Edits to a nanobody designed against quinol monooxygenase YgiN

The target is the quinol monooxygenase YgiN from Lachnospiraceae. The modelled site combines a helical surface with neighbouring strands and a short loop, and many of its side chains are nonpolar. Every structure and effect reported here is computed, not measured.

Target sequence: MLKVVAKLTVKKDKIEEFKKTAEELIKKSNAEEQNIFYTLNQSVEDEQKFAFIECWKDSDALKAHEASEHFTKIFPMLGELAEISAPVELYNEVEY

Starting binder, a 126-residue nanobody: QVQLVESGGGLVQPGGSLRLSCAASGFSTSFDDFKIMGWFRQAPGQGLEAVAAISSSGGFTYYADSVKGRFTISRDNSKNTLYLQMNSLRAEDTAVYYCAATLSYYFRSDDDFDYWGQGTLVTVSS

Predicted starting complex, target first:
Amino acid sequence: MLKVVAKLTVKKDKIEEFKKTAEELIKKSNAEEQNIFYTLNQSVEDEQKFAFIECWKDSDALKAHEASEHFTKIFPMLGELAEISAPVELYNEVEY
Amino acid sequence: QVQLVESGGGLVQPGGSLRLSCAASGFSTSFDDFKIMGWFRQAPGQGLEAVAAISSSGGFTYYADSVKGRFTISRDNSKNTLYLQMNSLRAEDTAVYYCAATLSYYFRSDDDFDYWGQGTLVTVSS
Repeated sequence: MLKVVAKLTVKKDKIEEFKKTAEELIKKSNAEEQNIFYTLNQSVEDEQKFAFIECWKDSDALKAHEASEHFTKIFPMLGELAEISAPVELYNEVEY
Repeated sequence: QVQLVESGGGLVQPGGSLRLSCAASGFSTSFDDFKIMGWFRQAPGQGLEAVAAISSSGGFTYYADSVKGRFTISRDNSKNTLYLQMNSLRAEDTAVYYCAATLSYYFRSDDDFDYWGQGTLVTVSS
């Protein structure tokens, strides 16, 4: 299982627009067959700090997500509302 | 074959400014297919550090904390060129600066960049 953490800083006056714009991306990404979960999260300490926290079956599932209509349509729109806070982090789940 | 060629490096005093350019050439890939381009740097005796990155649309940008507010990344897709405007330069900015590009919408580290320039030296010294 592949976990993705993508951190963003949303422009102060664009927070509600960002959340609304992301809605279709969240819904359609969760509907992908090889997606486990796809969430948008807001920091409890800084209202402008957000993270996409995602889980995919494998790296091929993530590549398919990046090629999807909902990603390629909506990701550029989000780019006008936010900036990347850090490089994207990928994790393999440690199983117990 | 894609080639990335940096220019604009040199010697500058602390507090000075430089503008780096990275010209892309080669016709196997459109410049717009570089979903992320960025600048990396390597100081003497240190590892490679991500400095700044920009998406193909110009909307998403990333800056390392050490350069935020002083450096500005931009790209001109009509000229196939990536820029780094470096203001308020400090001695710790001395490094070889590399242009890099990826076809991926995400980057994690330098390992995700498929295309690299040869580097341009920036020396900040009084």

Numbering is sequential along each chain. The starting binder meets the target through two loops, CDR2 and CDR3. In CDR2, F60 and Y62 make side-chain contacts, and T61 forms a backbone hydrogen bond with target I84. In CDR3, the contacts come from Y105, Y106, F107 and R108. Each candidate is made from, and compared with, the working design, meaning the best binder so far.

(1) In silico, Y62->V should lower affinity for the target. In the working design, this CDR2 tyrosine lies against target I84, A86 and P87. Valine is much shorter and probably cannot cover the same nonpolar patch, although the candidate has no reliable pose to confirm this. The tyrosine stays.

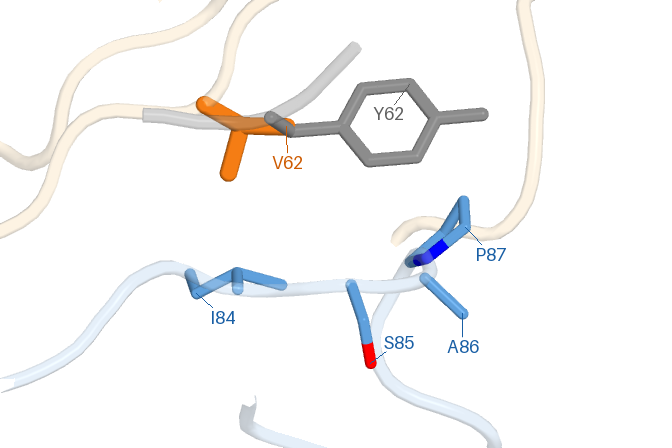
Binder edit Y62->V beside target I84, S85, A86 and P87, with the old side chain gray, the new one orange and target residues blue. In every panel, a dashed line is a polar contact in that particular model; some don't hold up in repeat predictions, and the text doesn't count them.

(2) For T29->V in the binder, the predicted binding verdict is steady. T29 sits in CDR1 and has no persistent contact with the target, so exchanging its hydroxyl for a methyl group plausibly matters little. The edited binder cannot be placed with confidence, and the edit is not adopted.

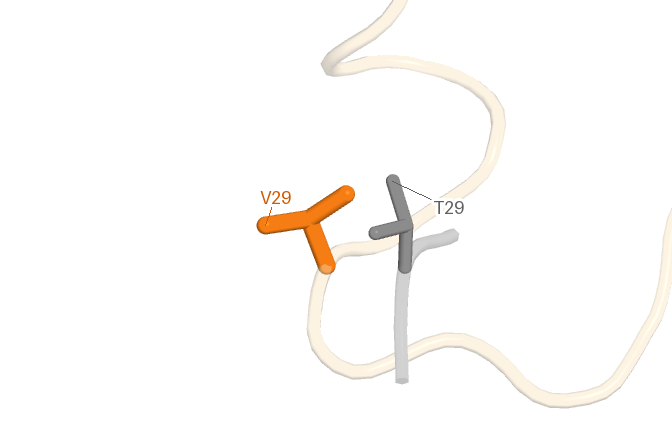
Binder edit T29->V, with no target residue near enough to be drawn.

(3) Should the binder carry F107->A, its affinity is expected to fall. This CDR3 phenylalanine rests on target P87, while its backbone hydrogen-bonds to that of target V88. Alanine could in principle keep the backbone bond, so the missing ring is the likelier cause, but the new geometry is uncertain. F107 is retained.

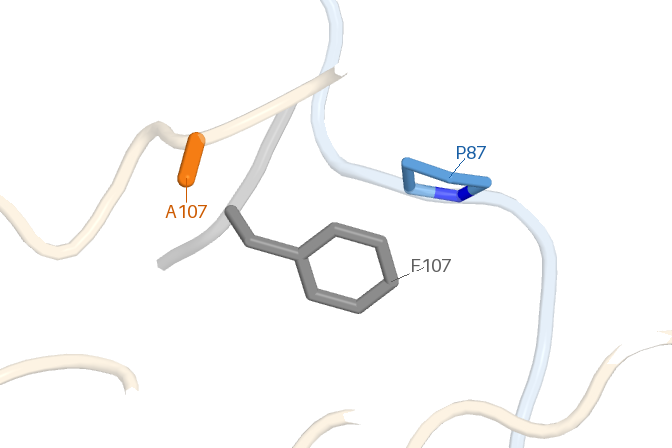
Binder edit F107->A beside target P87.

(4) The binder with F60->L is predicted to be a hit comparable to the working design. F60, in CDR2, nestles among target L8, F75, L78, G79, A82, E83 and I84. Leucine may be an adequate hydrophobic substitute in this largely nonpolar pocket, though no dependable pose shows how it sits. The working design is unchanged.

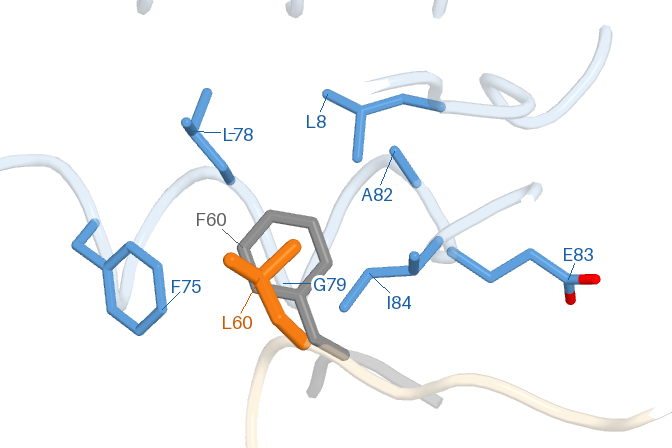
Binder edit F60->L among target L8, F75, L78, G79, A82, E83 and I84.

(5) S55->D/G59->S is evaluated for its effect on binding, and the computed call is favorable. Both positions are in CDR2, where S55 has no stable target contact and G59 only grazes target G79, E80 and A82. After the edits, D55 reaches target F75 and S59 lies against target P76 and G79, while binder Y106 loses its contact with target E66. Broader coverage of the helix may explain the gain, but neither edit can be credited alone. Both enter the working design.

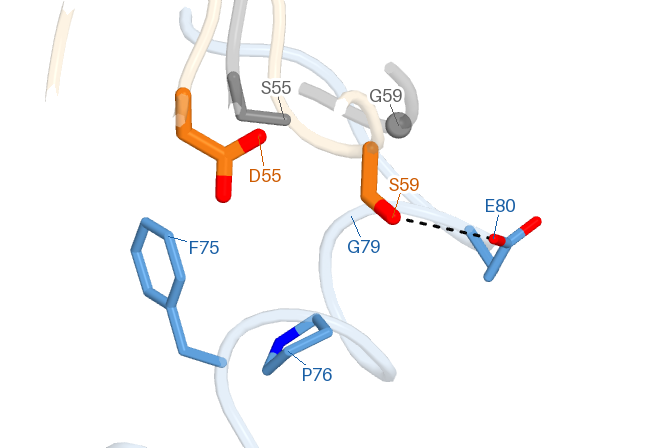
Binder edits S55->D/G59->S beside target F75, P76, G79 and E80.

(6) In silico, Y105->W should weaken binding to the target. The CDR3 tyrosine contacts target E66, F71 and F75, a mixed polar and aromatic surface that seems suited to a phenol. The bulkier indole may fit it less well, although its placement is unresolved. Y105 is kept.

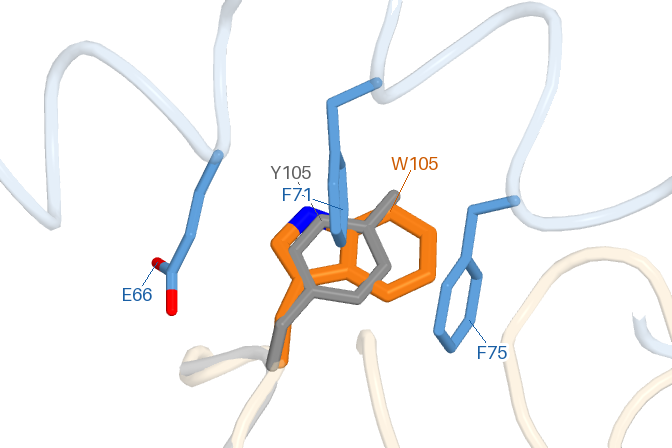
Binder edit Y105->W beside target E66, F71 and F75.

(7) With F60->H in the binder, the modelled verdict is that binding worsens greatly. In the working design, F60 is surrounded by target L8, F75, L78, G79, E83 and I84. The histidine candidate yields no trustworthy pose. Since leucine is tolerated here, the likely problem is the cost of burying polar ring nitrogens among hydrophobic side chains. The edit is dropped.

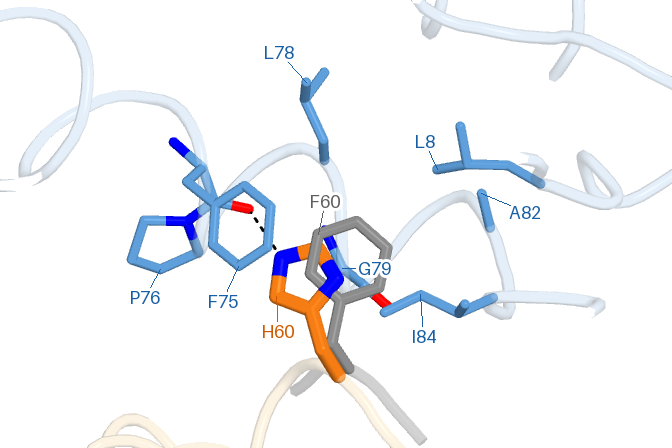
Binder edit F60->H among target L8, F75, P76, L78, G79, A82 and I84.

(8) Should the binder carry S59->M/F60->Y, its predicted affinity falls sharply. S59 sits close against target P76 and G79, and F60 occupies the adjacent pocket; neither replacement can be located reliably. Methionine may crowd the helix, and tyrosine may push a hydroxyl into nonpolar surroundings, but the two effects cannot be separated. Neither edit is carried forward.

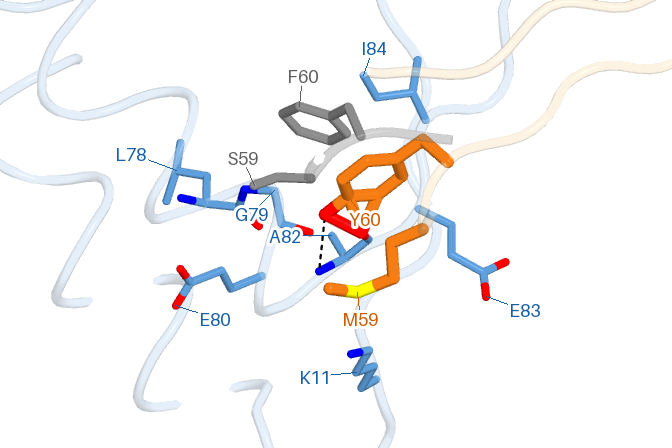
Binder edits S59->M/F60->Y beside target K11, L78, G79, E80, A82, E83 and I84.

(9) The binder with R108->F is computed to be a weaker hit than the working design. This CDR3 arginine lies along target V88 and L90. Its flexible chain can touch nonpolar residues while leaving the charged tip in water, which a rigid ring may be unable to imitate. The phenylalanine's own contacts are uncertain, and R108 stays.

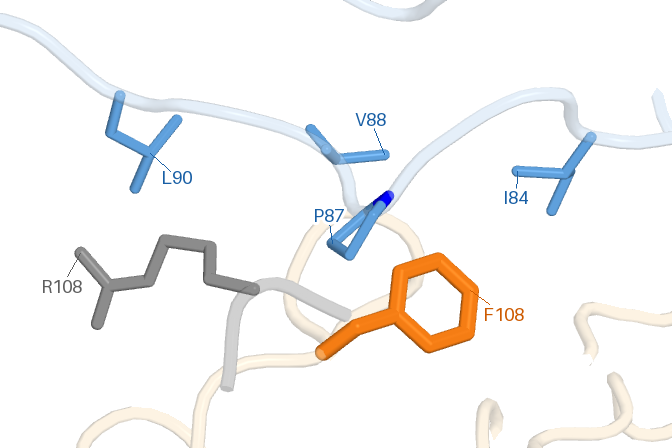
Binder edit R108->F beside target I84, P87, V88 and L90.

(10) F60->L is evaluated again, now alongside binder D55 and S59, and the predicted effect on binding is neutral. Leucine keeps the contacts with target F75, G79, E83 and I84 but does not reach L8 or L78. Binder D55 also parts from target F75 and binder S59 from target G79, while binder Y106 regains target E66. Partial hydrophobic filling of the pocket appears sufficient but brings no advantage, so F60 remains.

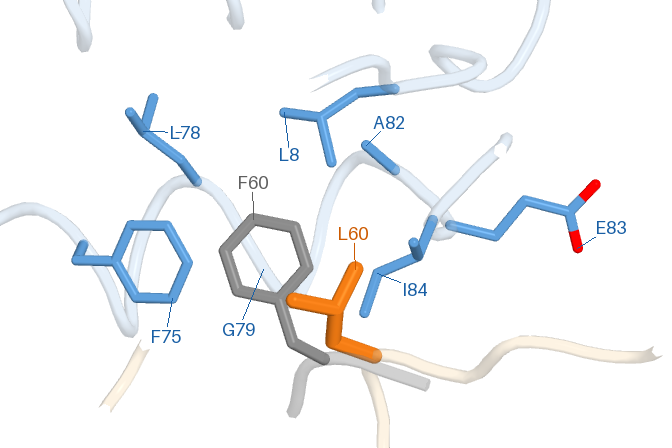
Binder edit F60->L among target L8, F75, L78, G79, A82, E83 and I84.

(11) In silico, I36->T should raise affinity for the target. Neither residue at this CDR1 position makes a lasting target contact. Elsewhere, binder S59 gains a hydrogen bond to the backbone of target P76, and binder Y106 comes to rest against target E66. The benefit therefore seems indirect, perhaps because the smaller, more polar side chain lets neighbouring loops settle differently. T36 joins the working design.

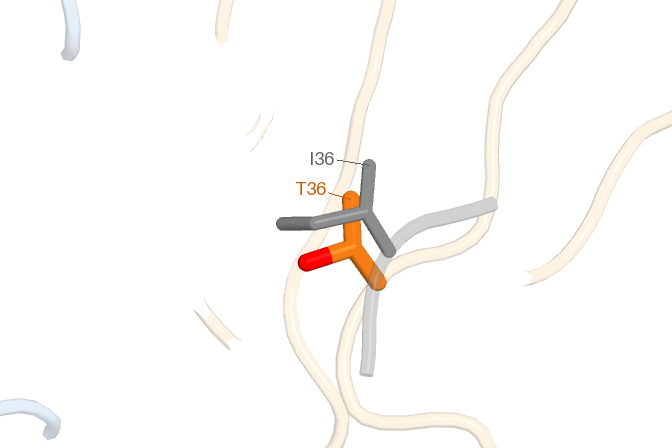
Binder edit I36->T, with no target residue close enough to appear.

(12) For T29->V in the updated binder, the computed binding verdict is steady. Both threonine and valine lack any consistent contact with the target, which fits a similarly sized exchange outside the interface having little effect. The working design keeps T29.

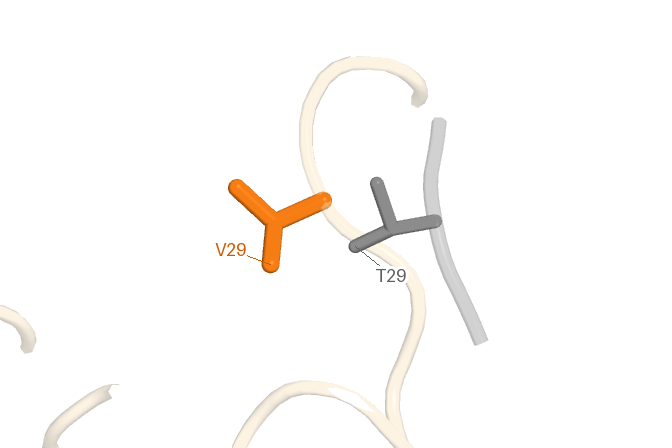
Binder edit T29->V, with no target residue within drawing range.

(13) Should the binder carry R108->L, its affinity is expected to drop steeply. Leucine keeps the arginine's contacts with target V88 and L90 and adds E89. Binder S59 trades its packing against target E80 for a hydrogen bond, and binder F60 loses touch with target A82. These shifts do not explain so large a loss. Both this edit and R108->F remove a positive charge near an acidic part of the target, which may contribute. R108 is retained.

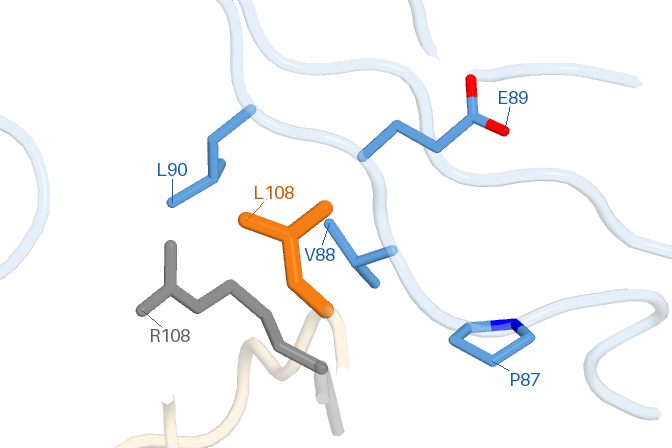
Binder edit R108->L beside target P87, V88, E89 and L90.

(14) The binder with T102->D is predicted to be a stronger hit than the working design. This CDR3 position has no regular target contact before or after the edit. Binder Y106 gains a contact with target V4, while binder S59 loses target E80 and binder R108 loses target V88. Aspartate may favor a loop shape that seats Y106 better, but the contacts alone do not establish the cause. D102 is carried forward.

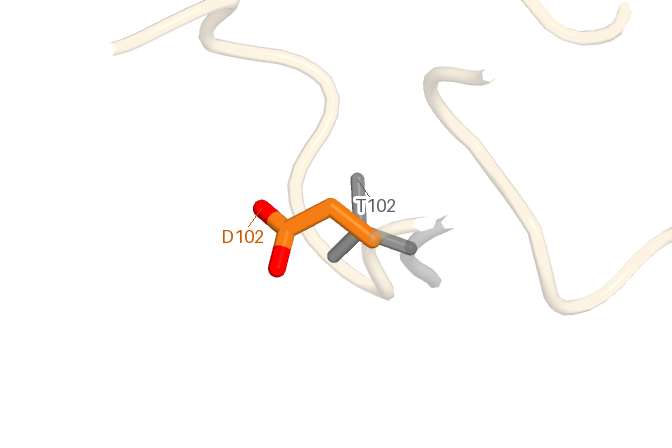
Binder edit T102->D, with no target residue near enough to be shown.

(15) F107->L is evaluated for its effect on binding, and the modelled call is strongly unfavorable. F107 now lies against both I84 and P87 of the target and keeps its backbone bond to target V88. No credible pose emerges for leucine. Together with the alanine result, this suggests that the position needs the broad, flat ring and that hydrophobicity alone is not enough. F107 stays.

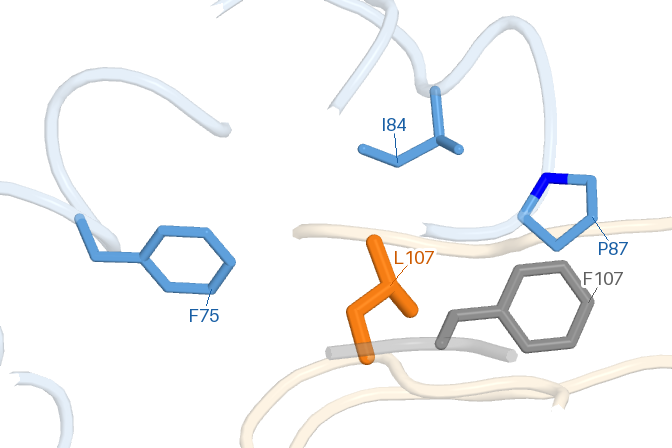
Binder edit F107->L beside target F75, I84 and P87.

(16) In silico, F60->W/Y105->R should greatly lower affinity for the target. Tryptophan keeps the pocket contacts of F60, adds target A82 and hydrogen-bonds to the backbone of target F75. Arginine still touches target F71 and F75, but the backbone hydrogen bond from Y105 to target E66 gives way to simple packing. Binder D55 loses target F75, and binder Y106 loses target F71. The new side chains may disturb their neighbours, though neither edit can be blamed alone. Both are discarded.

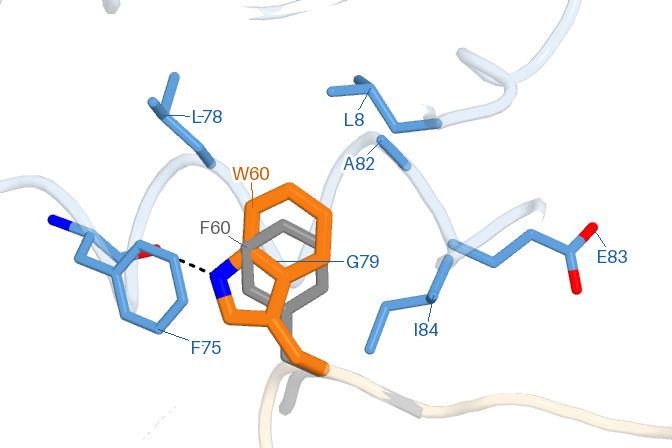
Binder edit F60->W among target L8, F75, L78, G79, A82, E83 and I84.

The best design overall is candidate 14, which carries I36->T/S55->D/G59->S/T102->D. It is predicted to bind far better than the starting design, with moderate confidence in the modelled interface.

Final sequence: QVQLVESGGGLVQPGGSLRLSCAASGFSTSFDDFKTMGWFRQAPGQGLEAVAAIDSSGSFTYYADSVKGRFTISRDNSKNTLYLQMNSLRAEDTAVYYCAADLSYYFRSDDDFDYWGQGTLVTVSS

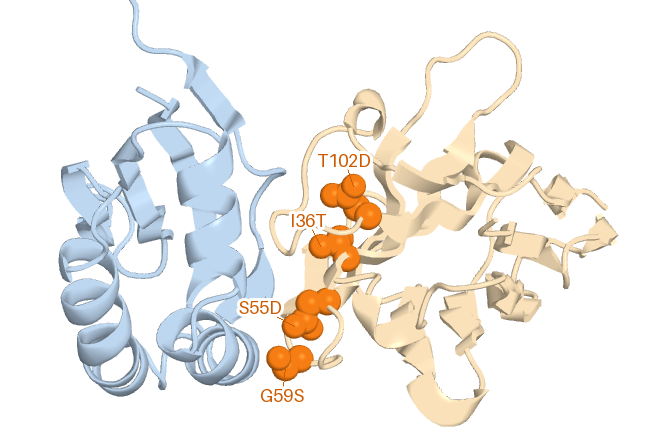
The whole final complex, with the target pale blue, the binder pale orange and side chains that differ from the start as orange spheres.

Against this target, the predictions favor a binder that covers nonpolar patches with CDR2 and CDR3 and pairs the backbones of T61 and F107 with target I84 and V88, respectively. In CDR2, position 60 suits phenylalanine or leucine in the pocket beside target F75 and I84, and position 62 suits tyrosine over valine. The pair D55 and S59 extends the interface along the target helix from F75 to G79.

In CDR3, the predictions favor tyrosine at 105 against target F71 and F75, phenylalanine at 107 against target I84 and P87, and arginine at 108 beside target L90. Binder Y106 contacts target V4, L62, F71 and V88 and hydrogen-bonds to target E54, while binder S104 hydrogen-bonds to target E66, although no candidate tests either position. Away from the contact surface, binder T36 and D102 are favored, probably through loop shape.

The predictions argue against histidine at binder position 60, tryptophan at 105, aliphatic replacements for the rings at 62 and 107, and hydrophobic replacements for R108. Tyrosine and tryptophan at 60 are also suspect, though each appears only alongside a second edit. Added contacts at an edited position do not by themselves mean stronger predicted binding.